Side-chain replacements in a minibinder against Pcc1

The target is the KEOPS complex subunit Pcc1 from Sulfolobaceae.

Target sequence: MNITVEITYDTNYAKEISNSINVDNIDIPKGMNIDISHKENKIIIKISMEITEPRNVLTLRNTVDEILQHISTIEKTLTKLSP

Starting minibinder sequence: DENPAEILIIIPLSPGVDLKIVILISKNPKMEILGAKKVKDKLKKIMKEIIKFIKSLIVRVFKMAKLDISEKEKKKEIEEFKKKLDDLLDFLIN

Here is the predicted structure of the unmutated complex.
Amino acid sequence: MNITVEITYDTNYAKEISNSINVDNIDIPKGMNIDISHKENKIIIKISMEITEPRNVLTLRNTVDEILQHISTIEKTLTKLSP
Amino acid sequence: DENPAEILIIIPLSPGVDLKIVILISKNPKMEILGAKKVKDKLKKIMKEIIKFIKSLIVRVFKMAKLDISEKEKKKEIEEFKKKLDDLLDFLIN
């Protein structure tokens, strides 16, 4: 079983955030593929993972939560720097 | 909705946020090696965890999105999606 999660998030800082969230800053679990990109004012996050056991879903959730937390943190930081 | 091909869940958060969740359910050789009874129980647990994950993701995306709607309307939309996910889970398991 494979699950692909695609999240499109609108932000004025799409390029900056996507460039700041490099996949090398994330420990990618086995069987997972992560693609973070941007287009105009949208961050496009594609995460896919093979699911063979219930605990694999928790692994996927933890990774997605980590990515979304990074986006939120970076966006908040960039907003503070922009008068 | 169709087992075992593909489940596509699209949550249009308009304006300004699109959440698209695509679940591709394909036959897994590892599940086929397990006996039919154990495979059914394991798949049921996996689907329950997936629904829990999607519910938490919806809540998080609504909080991150800069939607021009009230918190009351956000909660209403979230609960409607959660109900649809529960109905989907019942369909997939039964």

Every statement about binding here rests on a computed assessment of a predicted structure, and nothing has been measured.

Round 1 makes the replacement E2N in the binder's N-terminal loop, where Glu2 has no lasting contact with the target. Predicted binding is about the same, so the starting design remains the incumbent, the best so far and the basis for the next round. Asn2 also finds no partner. Elsewhere, binder Ile21 and Ile23 settle against target Ile3 and Met1, to no evident benefit.

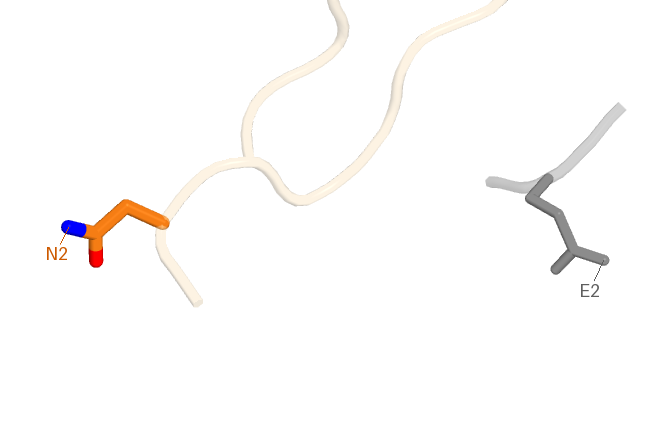
E2N, with the old binder laid onto the new pose, the old side chain gray and the new one orange; target residues, blue in close-ups, are too distant to be drawn here. Only one of the repeated predictions is pictured each time, with dashes for its possible hydrogen bonds; the text follows the consensus of the predictions, so the two can differ.

Round 2 tries G16N at a loop glycine that only grazes target Asp10. The variant is predicted to bind much as the incumbent does. Asn16 rests against Asp10 and forms a main-chain hydrogen bond with it, while the salt bridge from binder Arg60 to target Asp65 is lost. The added loop contact may simply be worth little.

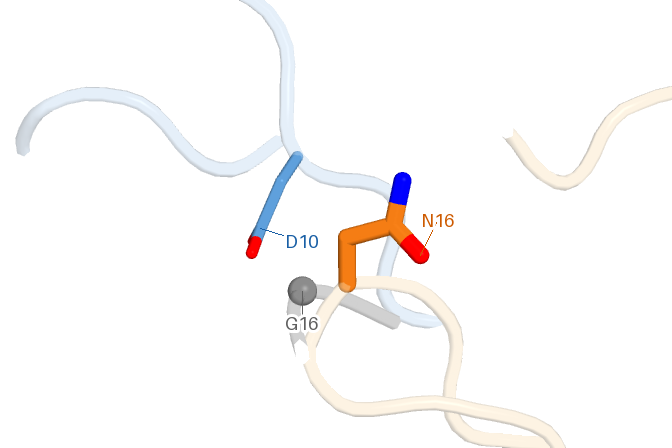
G16N beside target Asp10.

In round 3, S56D replaces a serine of the binder's first helix that hydrogen-bonds to target Arg61. The prediction hardly moves. Asp56 lies against Arg61 and forms a salt bridge, but binder Lys52 now brings a like charge near that arginine. One polar contact has probably been traded for another of similar net value.

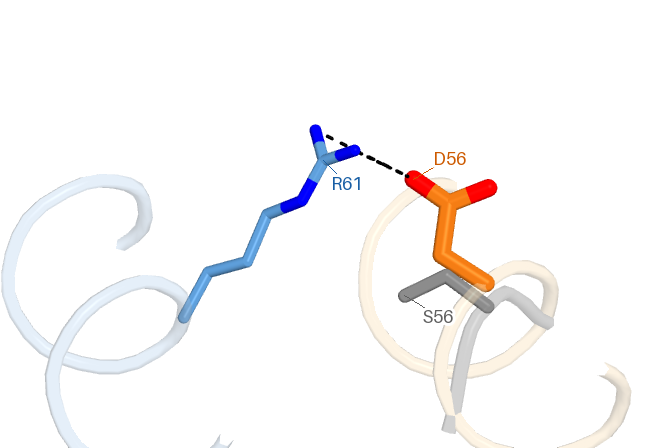
S56D beside target Arg61.

Round 4 brings K45M to the same helix, where Lys45 brushes target Pro54. No real change in binding is predicted. Met45 makes fuller contact with the proline ring, a reasonable nonpolar pairing that is perhaps too peripheral to matter.

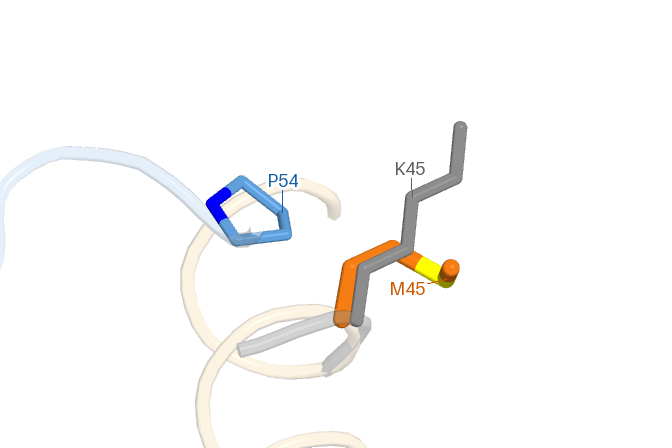
K45M with target Pro54.

Round 5 tests D18T in the binder's second strand. Asp18 pairs through its backbone with target Thr8 and forms a salt bridge with target Lys42. Predicted binding stays level. Thr18 keeps the backbone bond and gives up the salt bridge, which suggests that the charge pair contributes little, as is common where water competes for both partners.

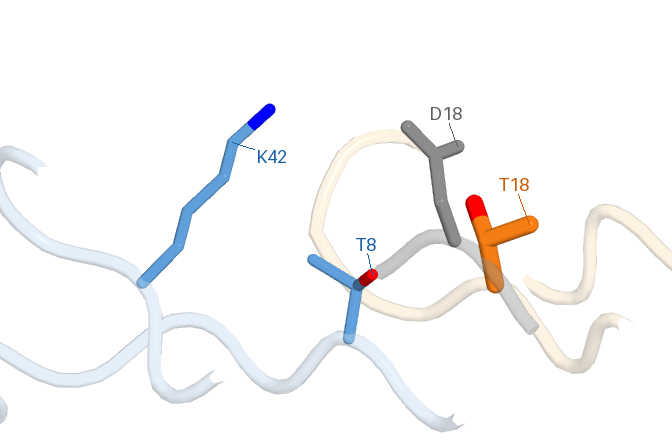
D18T with target Thr8 and Lys42.

In round 6 the replacement is V22M, at a strand residue whose main chain hydrogen-bonds to that of target Thr4. The two designs are expected to bind about equally. Met22 makes the same bond and adds no contact, so the longer side chain apparently goes unused.

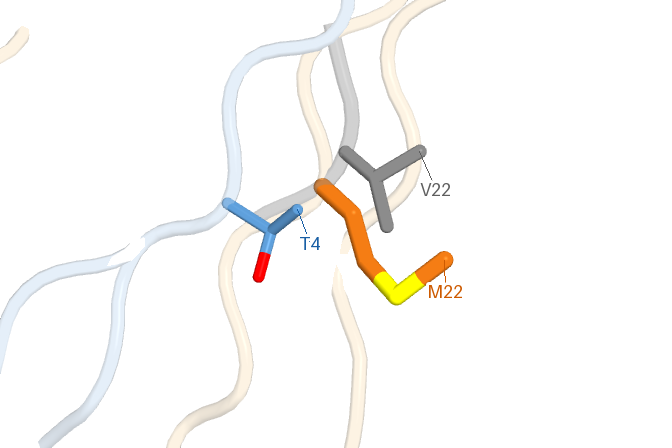
V22M opposite target Thr4.

Round 7 introduces S26L in a loop, where Ser26 lightly touches target Met1 and Asn2. Computed binding is essentially unchanged. Leu26 has no persistent partner, and binder Arg60 no longer leans on target Asp65. The serine's marginal contacts were probably contributing little.

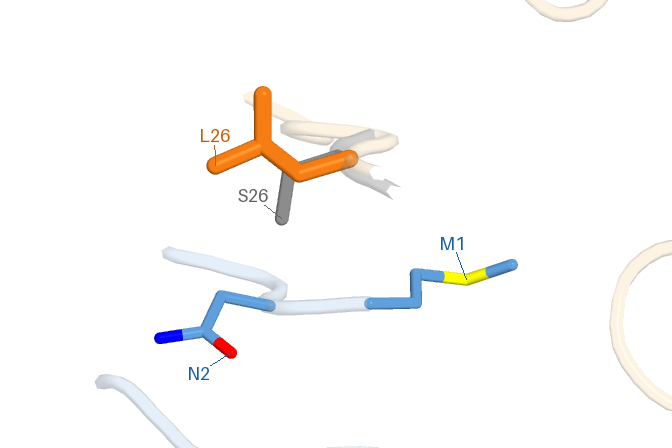
S26L with target Met1 and Asn2.

Round 8 makes K20R in the second strand, where Lys20 shares a backbone hydrogen bond with target Glu6. The variant is on a par with the incumbent in predicted binding. Arg20 preserves both the bond and the positive charge, which likely explains the indifference.

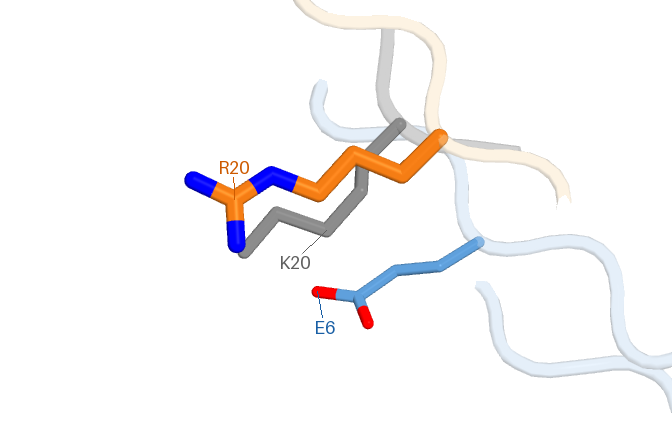
K20R opposite target Glu6.

In round 9, M64V shortens a first-helix side chain that lies against target Tyr9 and Leu68. Binding is predicted to be about the same. Val64 scarcely reaches either residue, while binder Ile21 and Ile23 gain contact with target Ile3 and Met1. Either those gains compensate or the methionine's packing is dispensable.

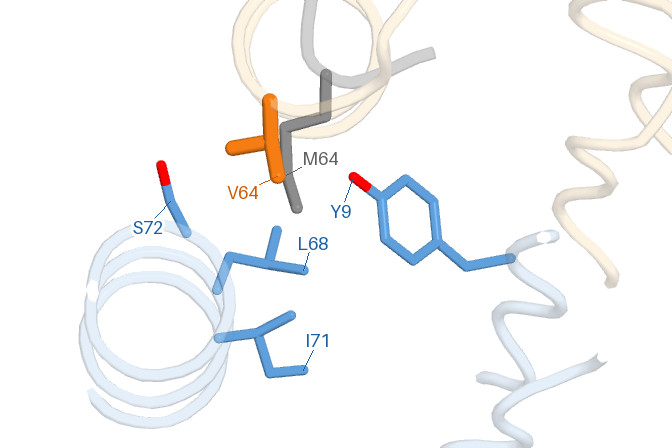
M64V among target Tyr9, Leu68, Ile71 and Ser72.

Round 10 tries S56Y at the binder serine that hydrogen-bonds to target Arg61. The result is a near tie in predicted binding. Tyr56 stretches across target Arg61 and Asp65 and hydrogen-bonds to the aspartate, while binder Arg60 loses its packing there. Since serine, aspartate and tyrosine fare alike, this charged patch seems to accept various polar partners without preference.

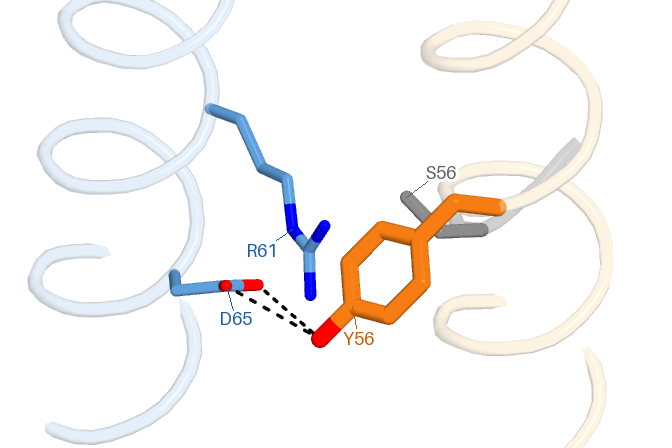
S56Y with target Arg61 and Asp65.

Round 11 applies K42R to the binder's first helix, where Lys42 donates a hydrogen bond to the backbone of target Thr52 and rests on target Glu53. Modelled binding holds steady. Arg42 retains the hydrogen bond without the Glu53 contact, implying that this packing is of minor value.

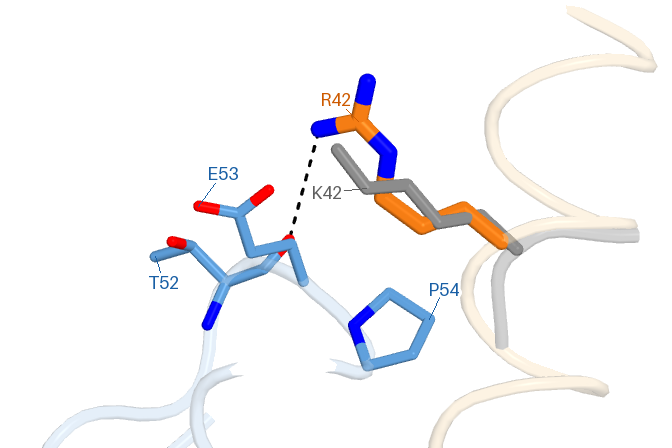
K42R near target Thr52, Glu53 and Pro54.

Round 12 tests V22L at the binder valine paired by its backbone with target Thr4. The variant is predicted to bind neither better nor worse to any notable degree. Leu22 keeps the pairing, and binder Leu24 picks up contact with target Asn2. As with methionine, the main chain appears to do the work at position 22.

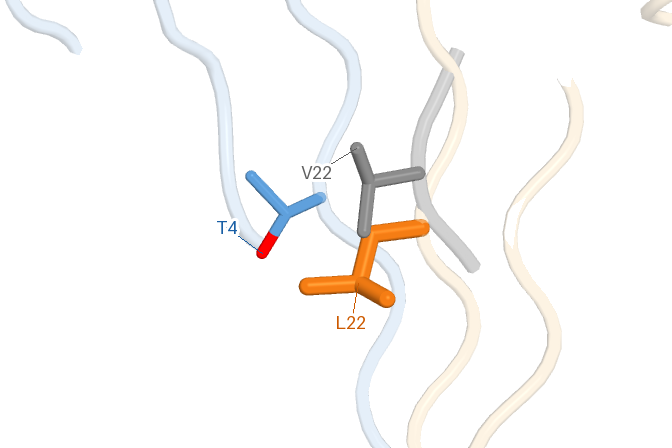
V22L opposite target Thr4.

In round 13, K84E reverses a charge in the second helix, where Lys84 has no regular contact with the target. The prediction is much the same. Glu84 is likewise unengaged, presumably too remote for its charge to count, and the only gain is a contact between binder Ile23 and target Met1.

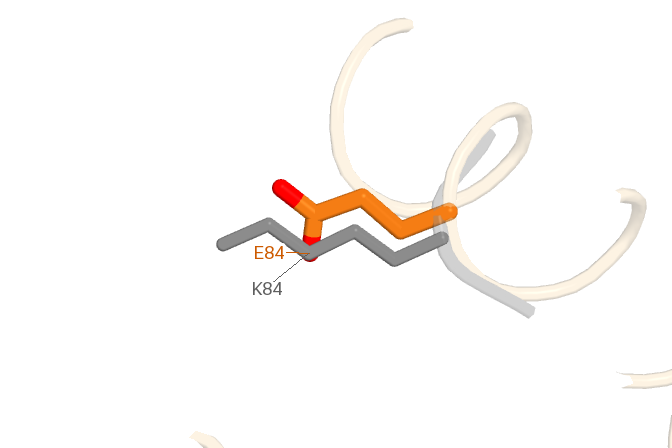
K84E, with no target residue near enough to be drawn.

Round 14 makes F53I in the first helix, where Phe53 sits against Val5 of a target strand and Val57, Leu60, Arg61 and Val64 of a target helix. This design is predicted to bind far worse, and the incumbent stays. No reliable pose emerges, so the contacts of Ile53 cannot be described. The aromatic ring probably fills a largely hydrophobic hollow between strand and helix that the shorter, beta-branched isoleucine cannot. Being nonpolar is apparently not enough here.

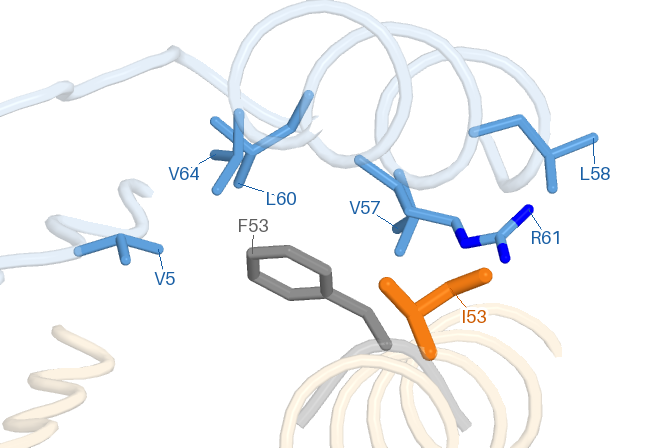
F53I with target Val5, Val57, Leu58, Leu60, Arg61 and Val64.

Round 15 tries S26I at the loop serine that skims target Met1 and Asn2. Predicted binding roughly matches the incumbent's. Like leucine before it, Ile26 holds no stable contact, and binder Arg60 again loses its packing on target Asp65. The target seems to offer no pocket for a nonpolar group here.

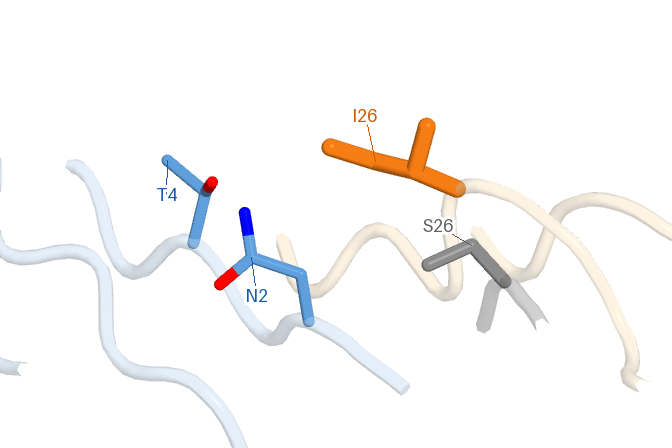
S26I near target Asn2 and Thr4, with the old binder laid onto the new pose.

In round 16, G16H replaces the loop glycine that is in glancing contact with target Asp10. Little difference in binding is predicted. His16 lies against Asp10 and bonds to it backbone to backbone, as asparagine did. This time no salt bridge is lost elsewhere, which strengthens the inference that the added contact itself brings little.

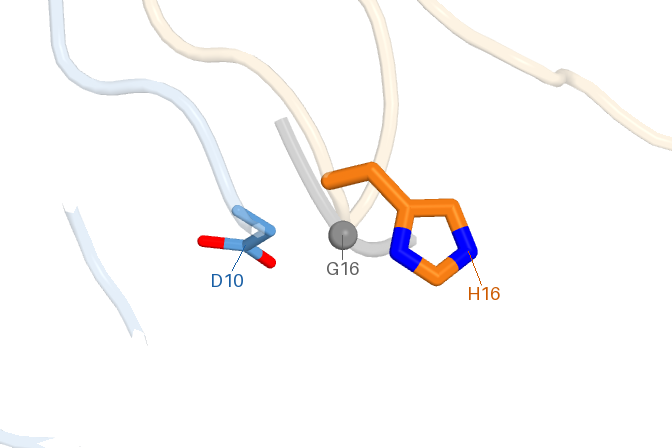
G16H beside target Asp10.

Round 17 introduces E49M in the first helix, where Glu49 rests on target Pro54 and Val57. Computed binding is again about equal, and the starting design is still the incumbent. Met49 keeps both contacts and extends to target Leu58. The glutamate's methylene groups may already cover the useful part of this nonpolar patch.

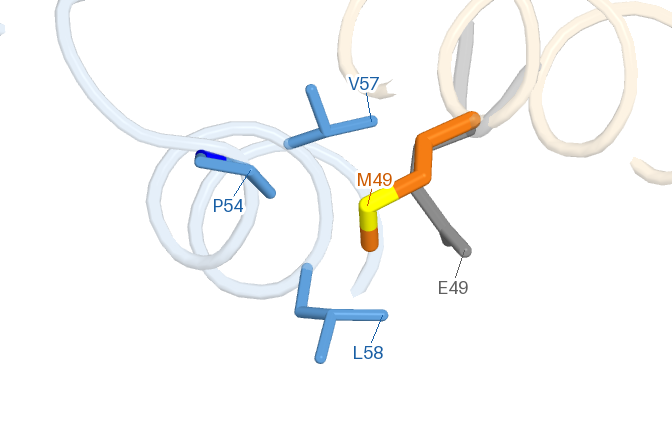
E49M with target Pro54, Val57 and Leu58.

Round 18 makes D1S at the binder's N-terminus, where Asp1 has no settled contact with the target. The variant is predicted to bind better and becomes the incumbent, so D1S is carried forward. Ser1 has no settled contact either. A negative charge is gone, but the contacts do not explain the gain.

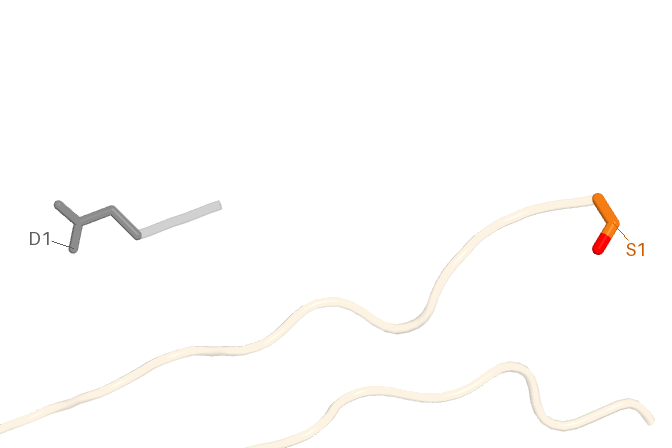
D1S, with the old binder laid onto the new pose and no target residue near enough to be drawn.

Round 19 adds L24Y in the second strand, where Leu24 shares a backbone hydrogen bond with target Asn2. This design is predicted to bind far better than the incumbent and takes its place. Tyr24 has no sustained contact with the target, and the binder shifts its pose. Its first strand now pairs with the target, with backbone hydrogen bonds from binder Glu6, Leu8 and Ile10 to target Thr8, Glu6 and Thr4, respectively. Binder Leu19 leaves target Ile7, and binder Lys42 leaves target Thr52 and Glu53. The gain probably comes from this exchange of strands, although the contacts do not show why tyrosine promotes it. L24Y is tested only with Ser1 present, so its effect without D1S is unknown.

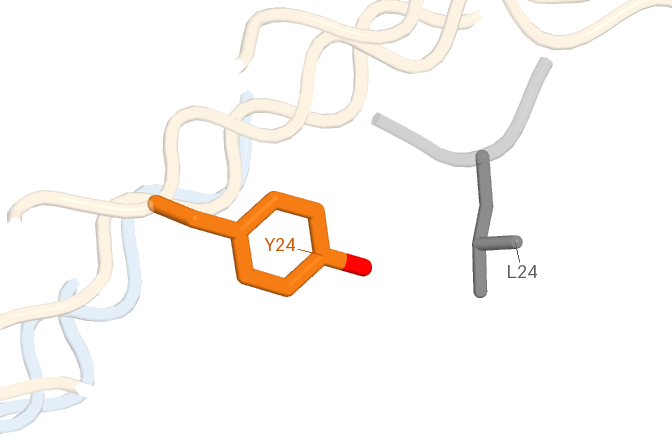
L24Y, with the old binder laid onto the new pose and no target residue close enough to appear.

The best design overall carries D1S and L24Y. It has a confidently modelled interface and is predicted to bind far better than the starting design.

Final sequence: SENPAEILIIIPLSPGVDLKIVIYISKNPKMEILGAKKVKDKLKKIMKEIIKFIKSLIVRVFKMAKLDISEKEKKKEIEEFKKKLDDLLDFLIN

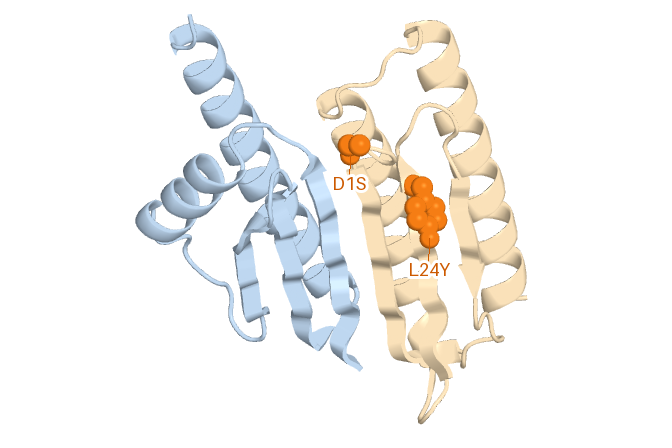
The whole final complex, with the target pale blue, the binder pale orange and the side chains changed by D1S and L24Y as orange spheres.

The predictions favor a binder that offers Pcc1 a strand to pair with and a helix to cover the adjoining nonpolar surface. In the best pose, binder Pro4, Glu6, Leu8 and Ile10 make backbone hydrogen bonds along the target from Asp10 to Thr4, so these positions seem chiefly to need an available main chain. Binder Ile9 and Ile11 supply hydrophobic side chains for the patch of target Met1, Ile3 and Val5. At the two ends, binder Pro12 rests on target Asn2, and binder Ser1 now hydrogen-bonds to target Asp10.

On the helix, the clearest preference is for keeping the aromatic ring of binder Phe53 against target Val5, Leu60, Arg61 and Val64. Aliphatic side chains flank it, though none has been varied: binder Ile46 meets target Ile51, Glu53 and Pro54, binder Ile50 meets target Ile3 and Val57, and binder Leu57 meets target Ile7. Polar partners suit the target's charges, with binder Ser56 at target Arg61 and binder Arg60 at target Asp65. Binder Glu49 and Met64 extend the packing, and both, like Ser56, tolerate replacement in the starting design.

The predictions argue against a smaller, branched residue such as isoleucine at binder position 53, and they give little reward for extra contacts around the rim. They favor keeping the hydrophobic center intact, together with Ser1 and Tyr24, the combination with which the binder's first strand is modelled to pair with the target.